# Reading an antibody interface on an antitoxin domain

The target is an antitoxin Xre/MbcA/ParS-like toxin-binding domain-containing protein, possibly just one domain of it: MKPSPFSTVPEMDALEFGYGPSFNARKVAEWMELDKKEVSRISAVAPASVRYDDHIPRAVRDRLEEIGSIANLVAQVFNGDVGKTALWFRASNPMLGDVSPRDMVRLGRHEKLRKSIRSAMASKVQLQTAP

The starting binder is an antibody Fv: VH: EVQLQQSGPELVKPGASVKVSCKASGYTFTGYVIYWVKQSHGKSLEWIGYINPDDGGTSYNQKFKGKATLTVDKSSSTAFMHLNSLTSEDSAVYYCARGELFQLGAAQYWGQGTSVTVSS VL: DIVLTQSPASLAVSLGQRATISCKASQSYSYDGANLLNWYQQKPGQPPKLLIYAASYRGSAIPARFSGSGSGTDFTLNIHPVQEEDAATYYCQQTYNTPVTFGGGTKLEIK

Numbering runs sequentially along each chain. Binder residues are marked VH or VL, and unmarked residues belong to the target. Nothing here is measured: every structure and every effect on binding is a model's prediction.

The site combines a helical, largely hydrophobic surface (V77, F78, W88, I117, A120, M121) with a loop running from A91 to D98. CDR-H3 reaches across both, the other VH loops lie around M95, and VL meets K84, L87 and R90. Each mutant is built on, and compared with, the best design so far, called the incumbent.

## VH along the P94 and M95 loop

Should the binder carry G to L at position 105 of VH, its predicted affinity falls sharply. This CDR-H3 glycine only grazes N93, P94 and M95, yet with leucine there the complex cannot be modelled reliably. The loop may need glycine's small size or backbone freedom. The starting design remains the incumbent.

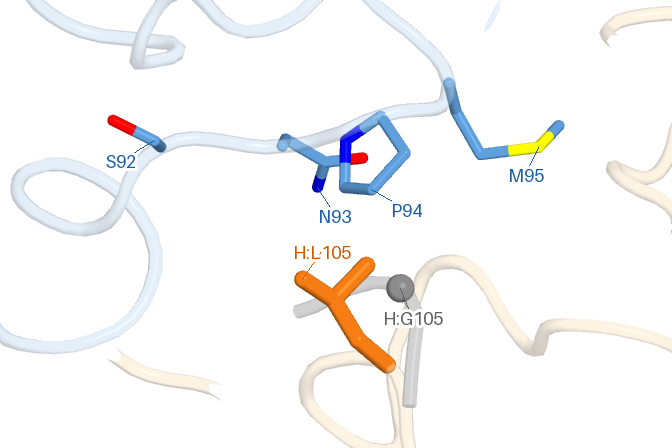
G to L at VH position 105 beside S92, N93, P94 and M95, with the old side chain gray, the new one orange and target residues blue. In every panel, a dashed line is a polar contact in that particular model; the description keeps to bonds found in a majority of the models.

The next mutant has Y to I at position 27 and V to L at position 33 of VH; predicted binding is roughly preserved. In CDR-H1, VH I27 trades a glancing touch on S123 for packing against L127, and VH L33 reaches P94 as well as M95. However, VH Y35 leaves P94 and VH Y50 loses its hold on D98, hydrogen bond included. Gains and losses may cancel, and neither substitution is kept.

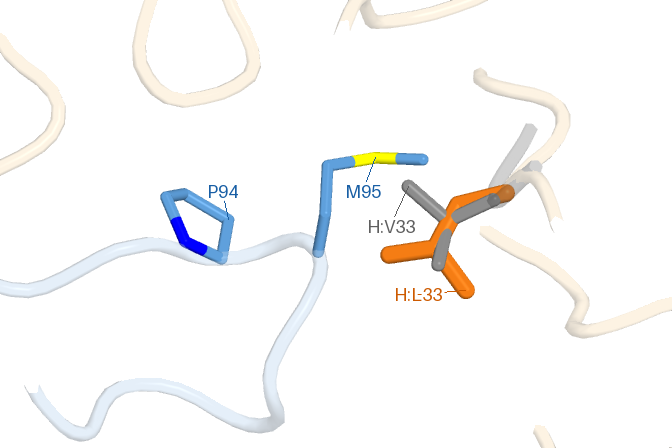
V to L at VH position 33, with P94 and M95.

According to the structural model, Y to W at position 50 with G to D at position 105, both in VH, greatly decreases binding. In CDR-H2, VH W50 rests on P94 and D98 but lacks the tyrosine's hydrogen bond to D98. VH D105 bonds to N93 and presses on P94, while VH L101 loses its backbone bond to N93 and its contact with L96. Crowding at position 105 would fit the earlier leucine mutant, but either substitution could be responsible. Both are dropped.

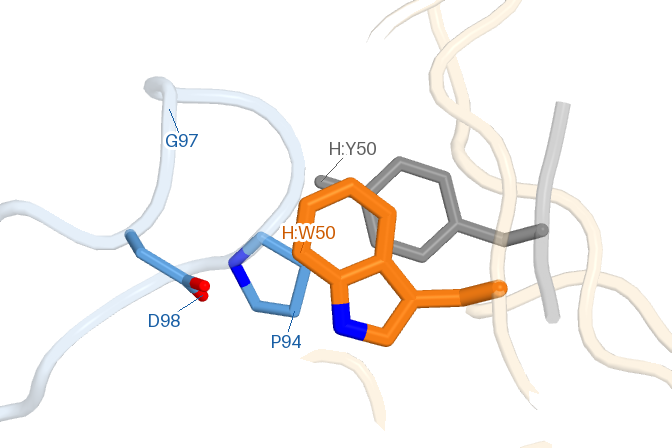
Y to W at VH position 50, with P94, G97 and D98.

## CDR-H3 and the neighbouring VL residues

As a result of L to P at position 101 of VH and N to S at position 97 of VL, predicted affinity decreases. VH L101 lies among W88, M95, L96, S116, I117 and A120, and its backbone hydrogen-bonds to W88 and N93. Proline retains only the W88 bond and the packing on A120. VL position 97, in CDR-L3, has no lasting target contact in either form, so suspicion falls on the proline. The incumbent stays.

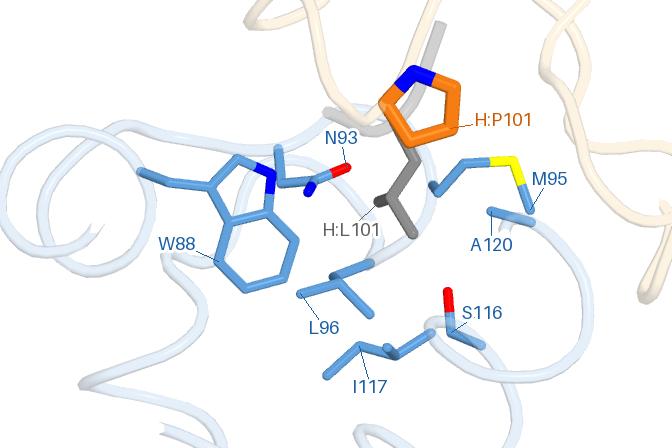
L to P at VH position 101, with W88, N93, M95, L96, I117 and A120.

For the mutant with E to Y at position 100 of VH and Y to K at position 53 of VL, the computed verdict is strongly detrimental. VH E100 in CDR-H3 just brushes M95, and the framework residue VL Y53 just brushes K84. The mutant yields no trustworthy complex, so contacts cannot explain the result. A bulky ring might disturb CDR-H3, or the new lysine might repel K84. Neither is carried forward.

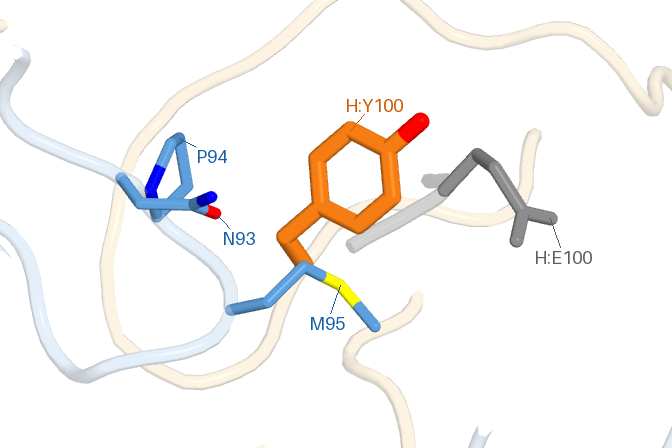
E to Y at VH position 100, laid onto the earlier design's pose beside N93, P94 and M95.

With L to A applied at position 104 of VH, predicted binding is greatly reduced. The leucine packs against W88 and A91, whereas alanine merely skims A91, S92 and N93. New contacts from VH F102 to L127 and VL L36 to A91 do not compensate. Covering W88 seems to take a sizeable hydrophobic side chain, and the leucine stays.

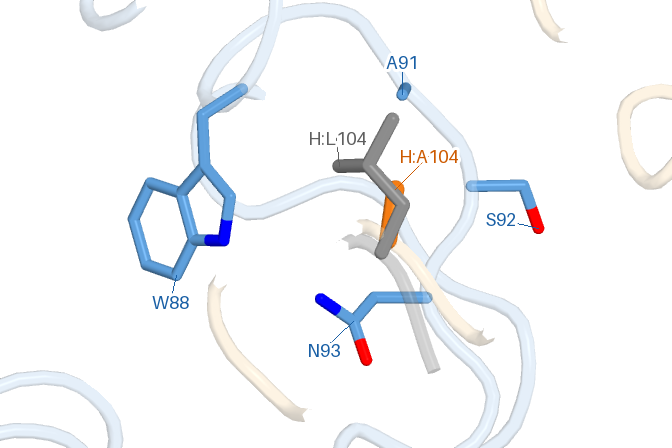
L to A at VH position 104, with W88, A91, S92 and N93.

Should the binder carry L to P at position 101 of VH alone, its affinity is expected to fall. The pose shifts, and the N93 bond and most of the leucine's packing again disappear, despite new bonds from VH Y32 and VH N52 to the target backbone. Proline therefore suffices for a loss like the earlier pair's, probably because it has no backbone NH and cannot reach as far as leucine. It is discarded.

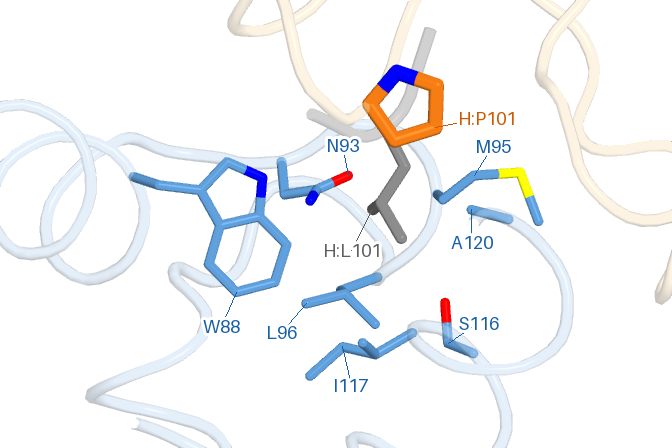
L to P at VH position 101 on its own, with W88, N93, M95, L96, I117 and A120.

Another mutant has Y to F at position 53 and Y to R at position 57 of VL; modelled binding is severely diminished. VL F53 loses the tyrosine's faint touch on K84. In CDR-L2, VL Y57 lies against K84 and L87, whereas arginine gives up L87 and brings a positive charge next to K84. Repulsion is a plausible cause, though the two substitutions are not tested separately. The incumbent is unchanged.

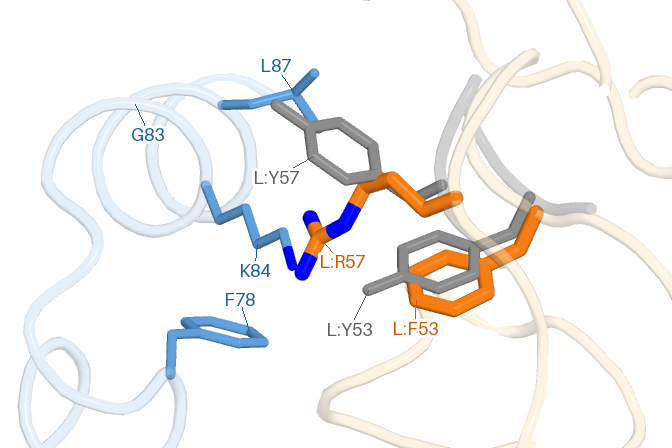
Y to R at VL position 57 and Y to F at VL position 53, with F78, K84 and L87.

According to the structural model, L to F at position 101 of VH increases binding. Phenylalanine keeps both backbone bonds and all of leucine's packing partners, and adds packing on N93. Nearby, VH Y32 moves from M95 to A120, bonding to its backbone, and VH V33 replaces VH Y35 against P94. The larger ring probably fills this mostly hydrophobic pocket more completely. This mutant becomes the incumbent.

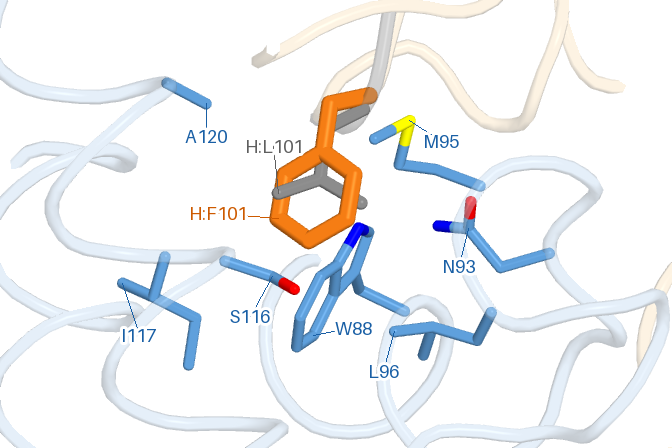
L to F at VH position 101, with W88, N93, M95, L96, S116, I117 and A120.

## The loops surrounding the W88 pocket

As a result of G to S at position 31 of VH, predicted affinity holds about level. The CDR-H1 glycine sits lightly against M95, S119 and A120, and serine adds a hydrogen bond and packing with S119. A bond at the rim may be worth little more than the bonds to water it replaces. The serine is not adopted.

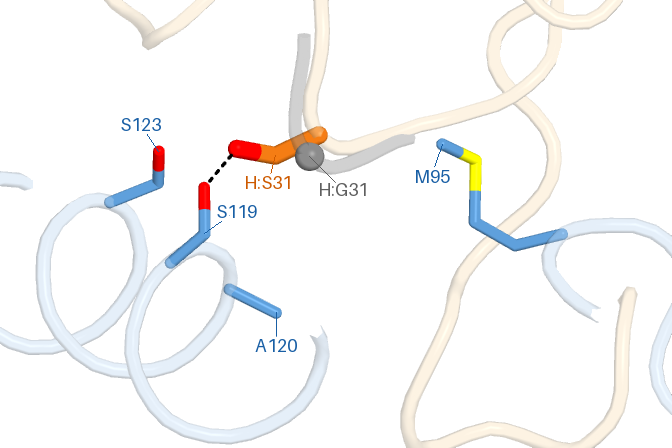
G to S at VH position 31, with M95, S119, A120 and S123.

For L to V at position 36 of VL, the computed verdict is essentially inconsequential. In the incumbent this CDR-L1 leucine packs on A91, which the shorter valine hardly reaches. That small contact appears to contribute little, and the incumbent stands.

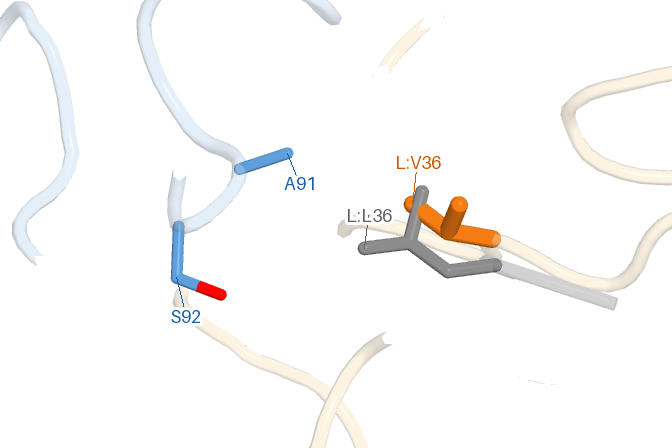
L to V at VL position 36, with A91 and S92.

With Y to S applied at position 50 of VH, binding is expected to be reduced. The tyrosine covers P94 and D98 and hydrogen-bonds to D98, while serine keeps no steady contact. VH Y35 returns to P94 without making up the loss. Since an earlier mutant loses the D98 bond at little net cost, the ring's bulk may matter as well as its hydroxyl. The tyrosine stays.

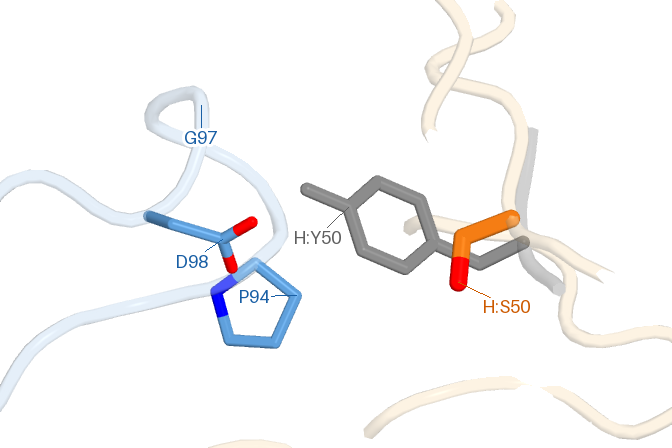
Y to S at VH position 50, with P94, G97 and D98.

Should the binder carry N to Y at position 52 and F to G at position 101 of VH, its predicted affinity falls steeply. VH N52 in CDR-H2 rests on M95 and bonds to its backbone, and VH F101 fills the pocket beside W88. No dependable pose emerges for the mutant. Emptying that pocket is a likely cause, though the tyrosine may contribute. Both substitutions are set aside.

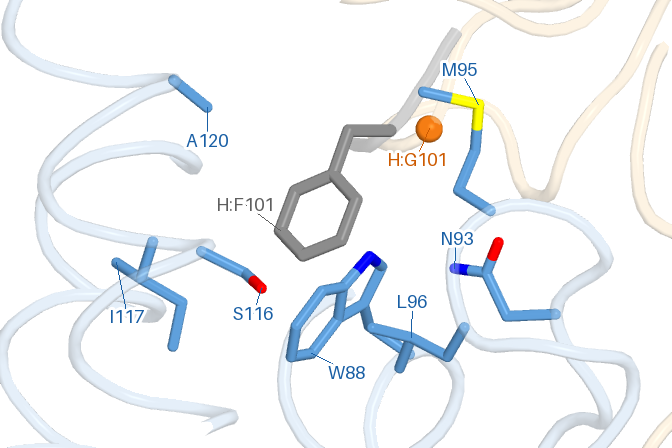
F to G at VH position 101, with W88, N93, M95, L96, I117 and A120.

## The K84 and S119 flanks

The next mutant has Q to K at position 103 and L to F at position 104 of VH; predicted binding is enhanced. Neither residue at position 103 stays in contact with the target. VH L104 in the incumbent packs on L87 and W88, and phenylalanine extends this to K84 and A91. VL Y53 also gains packing and a hydrogen bond with K84. The contacts point to the broader ring, but no mutant isolates it. Both substitutions enter the new incumbent.

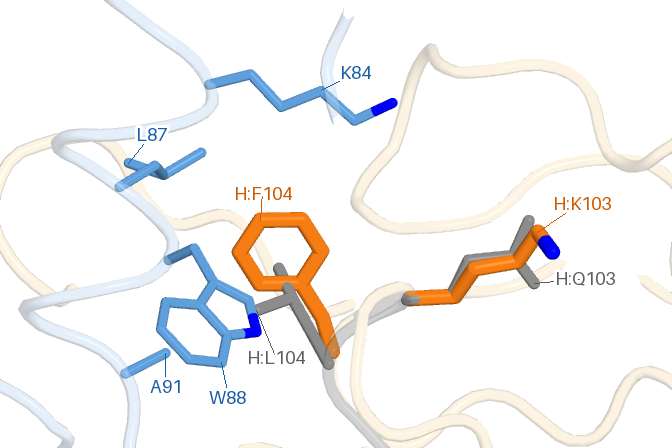
L to F at VH position 104 and Q to K at VH position 103, with K84, L87, W88 and A91.

According to the structural model, Y to P at position 57 of VL decreases binding. The tyrosine lies against K84, which proline scarcely touches. CDR-H3 contacts change too: VH F104 leaves K84 and A91 for F78, and VH F102 exchanges F78 for V74. The tyrosine may both cover the lysine's hydrocarbon stem and help seat CDR-H3. It is retained.

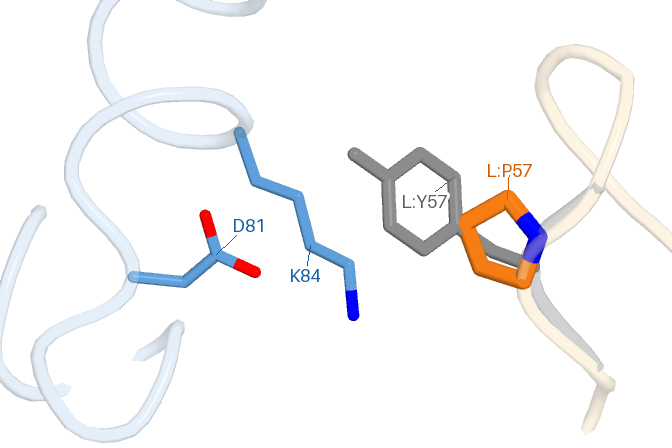
Y to P at VL position 57, with D81 and K84.

As a result of T to H at position 30 of VH, computed affinity stays much the same. The CDR-H1 threonine only grazes M95, and histidine grazes M95 and S119. Backbone bonds from VH T28 to S123 and from VL D32 to R90 lapse with little apparent cost. The incumbent keeps its threonine.

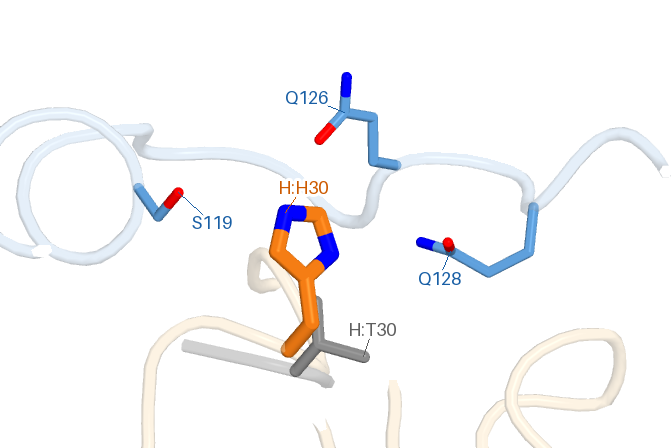
T to H at VH position 30, with S119, Q126 and Q128.

## The interface as a whole

The best design carries L to F at position 101, Q to K at position 103 and L to F at position 104, all in VH. Its interface is modelled with confidence, and it is predicted to bind far better than the starting Fv.

Its sequence is: VH: EVQLQQSGPELVKPGASVKVSCKASGYTFTGYVIYWVKQSHGKSLEWIGYINPDDGGTSYNQKFKGKATLTVDKSSSTAFMHLNSLTSEDSAVYYCARGEFFKFGAAQYWGQGTSVTVSS VL: DIVLTQSPASLAVSLGQRATISCKASQSYSYDGANLLNWYQQKPGQPPKLLIYAASYRGSAIPARFSGSGSGTDFTLNIHPVQEEDAATYYCQQTYNTPVTFGGGTKLEIK

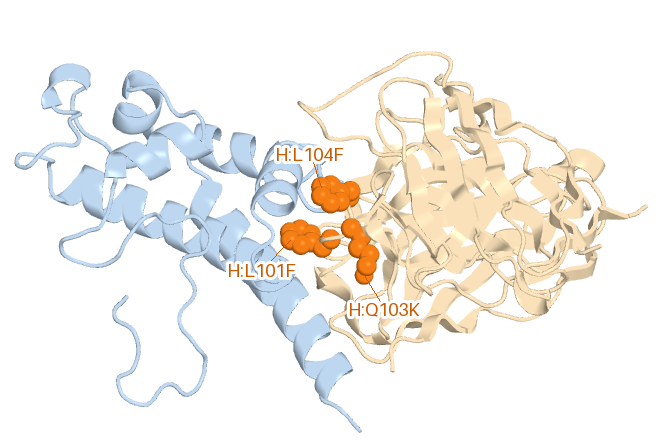
The whole final complex, with the target pale blue, the binder pale orange and the side chains that differ from the start as orange spheres.

The predictions favor large hydrophobic side chains from CDR-H3 around W88. Phenylalanine suits VH position 101, where the backbone also bonds to W88 and N93. VH position 104 needs bulk, and phenylalanine does well there in the company of VH K103. Between them, VH F102 covers V77, F78, W88, A120 and M121, though no mutant tests it.

Around this core, the model favors tyrosine at VH position 50, against P94 and D98, and at VL position 57, against K84. The rim looks tolerant: the substitutions tried at VH positions 30 and 31 and VL position 36 make little predicted difference, even when they add a hydrogen bond.

The predictions argue against proline at VH position 101 or VL position 57, and against small side chains at VH positions 50 and 104. VH position 105 seems best left as glycine. On the less certain evidence of paired substitutions, they also discourage glycine at VH position 101 and positive charges facing K84.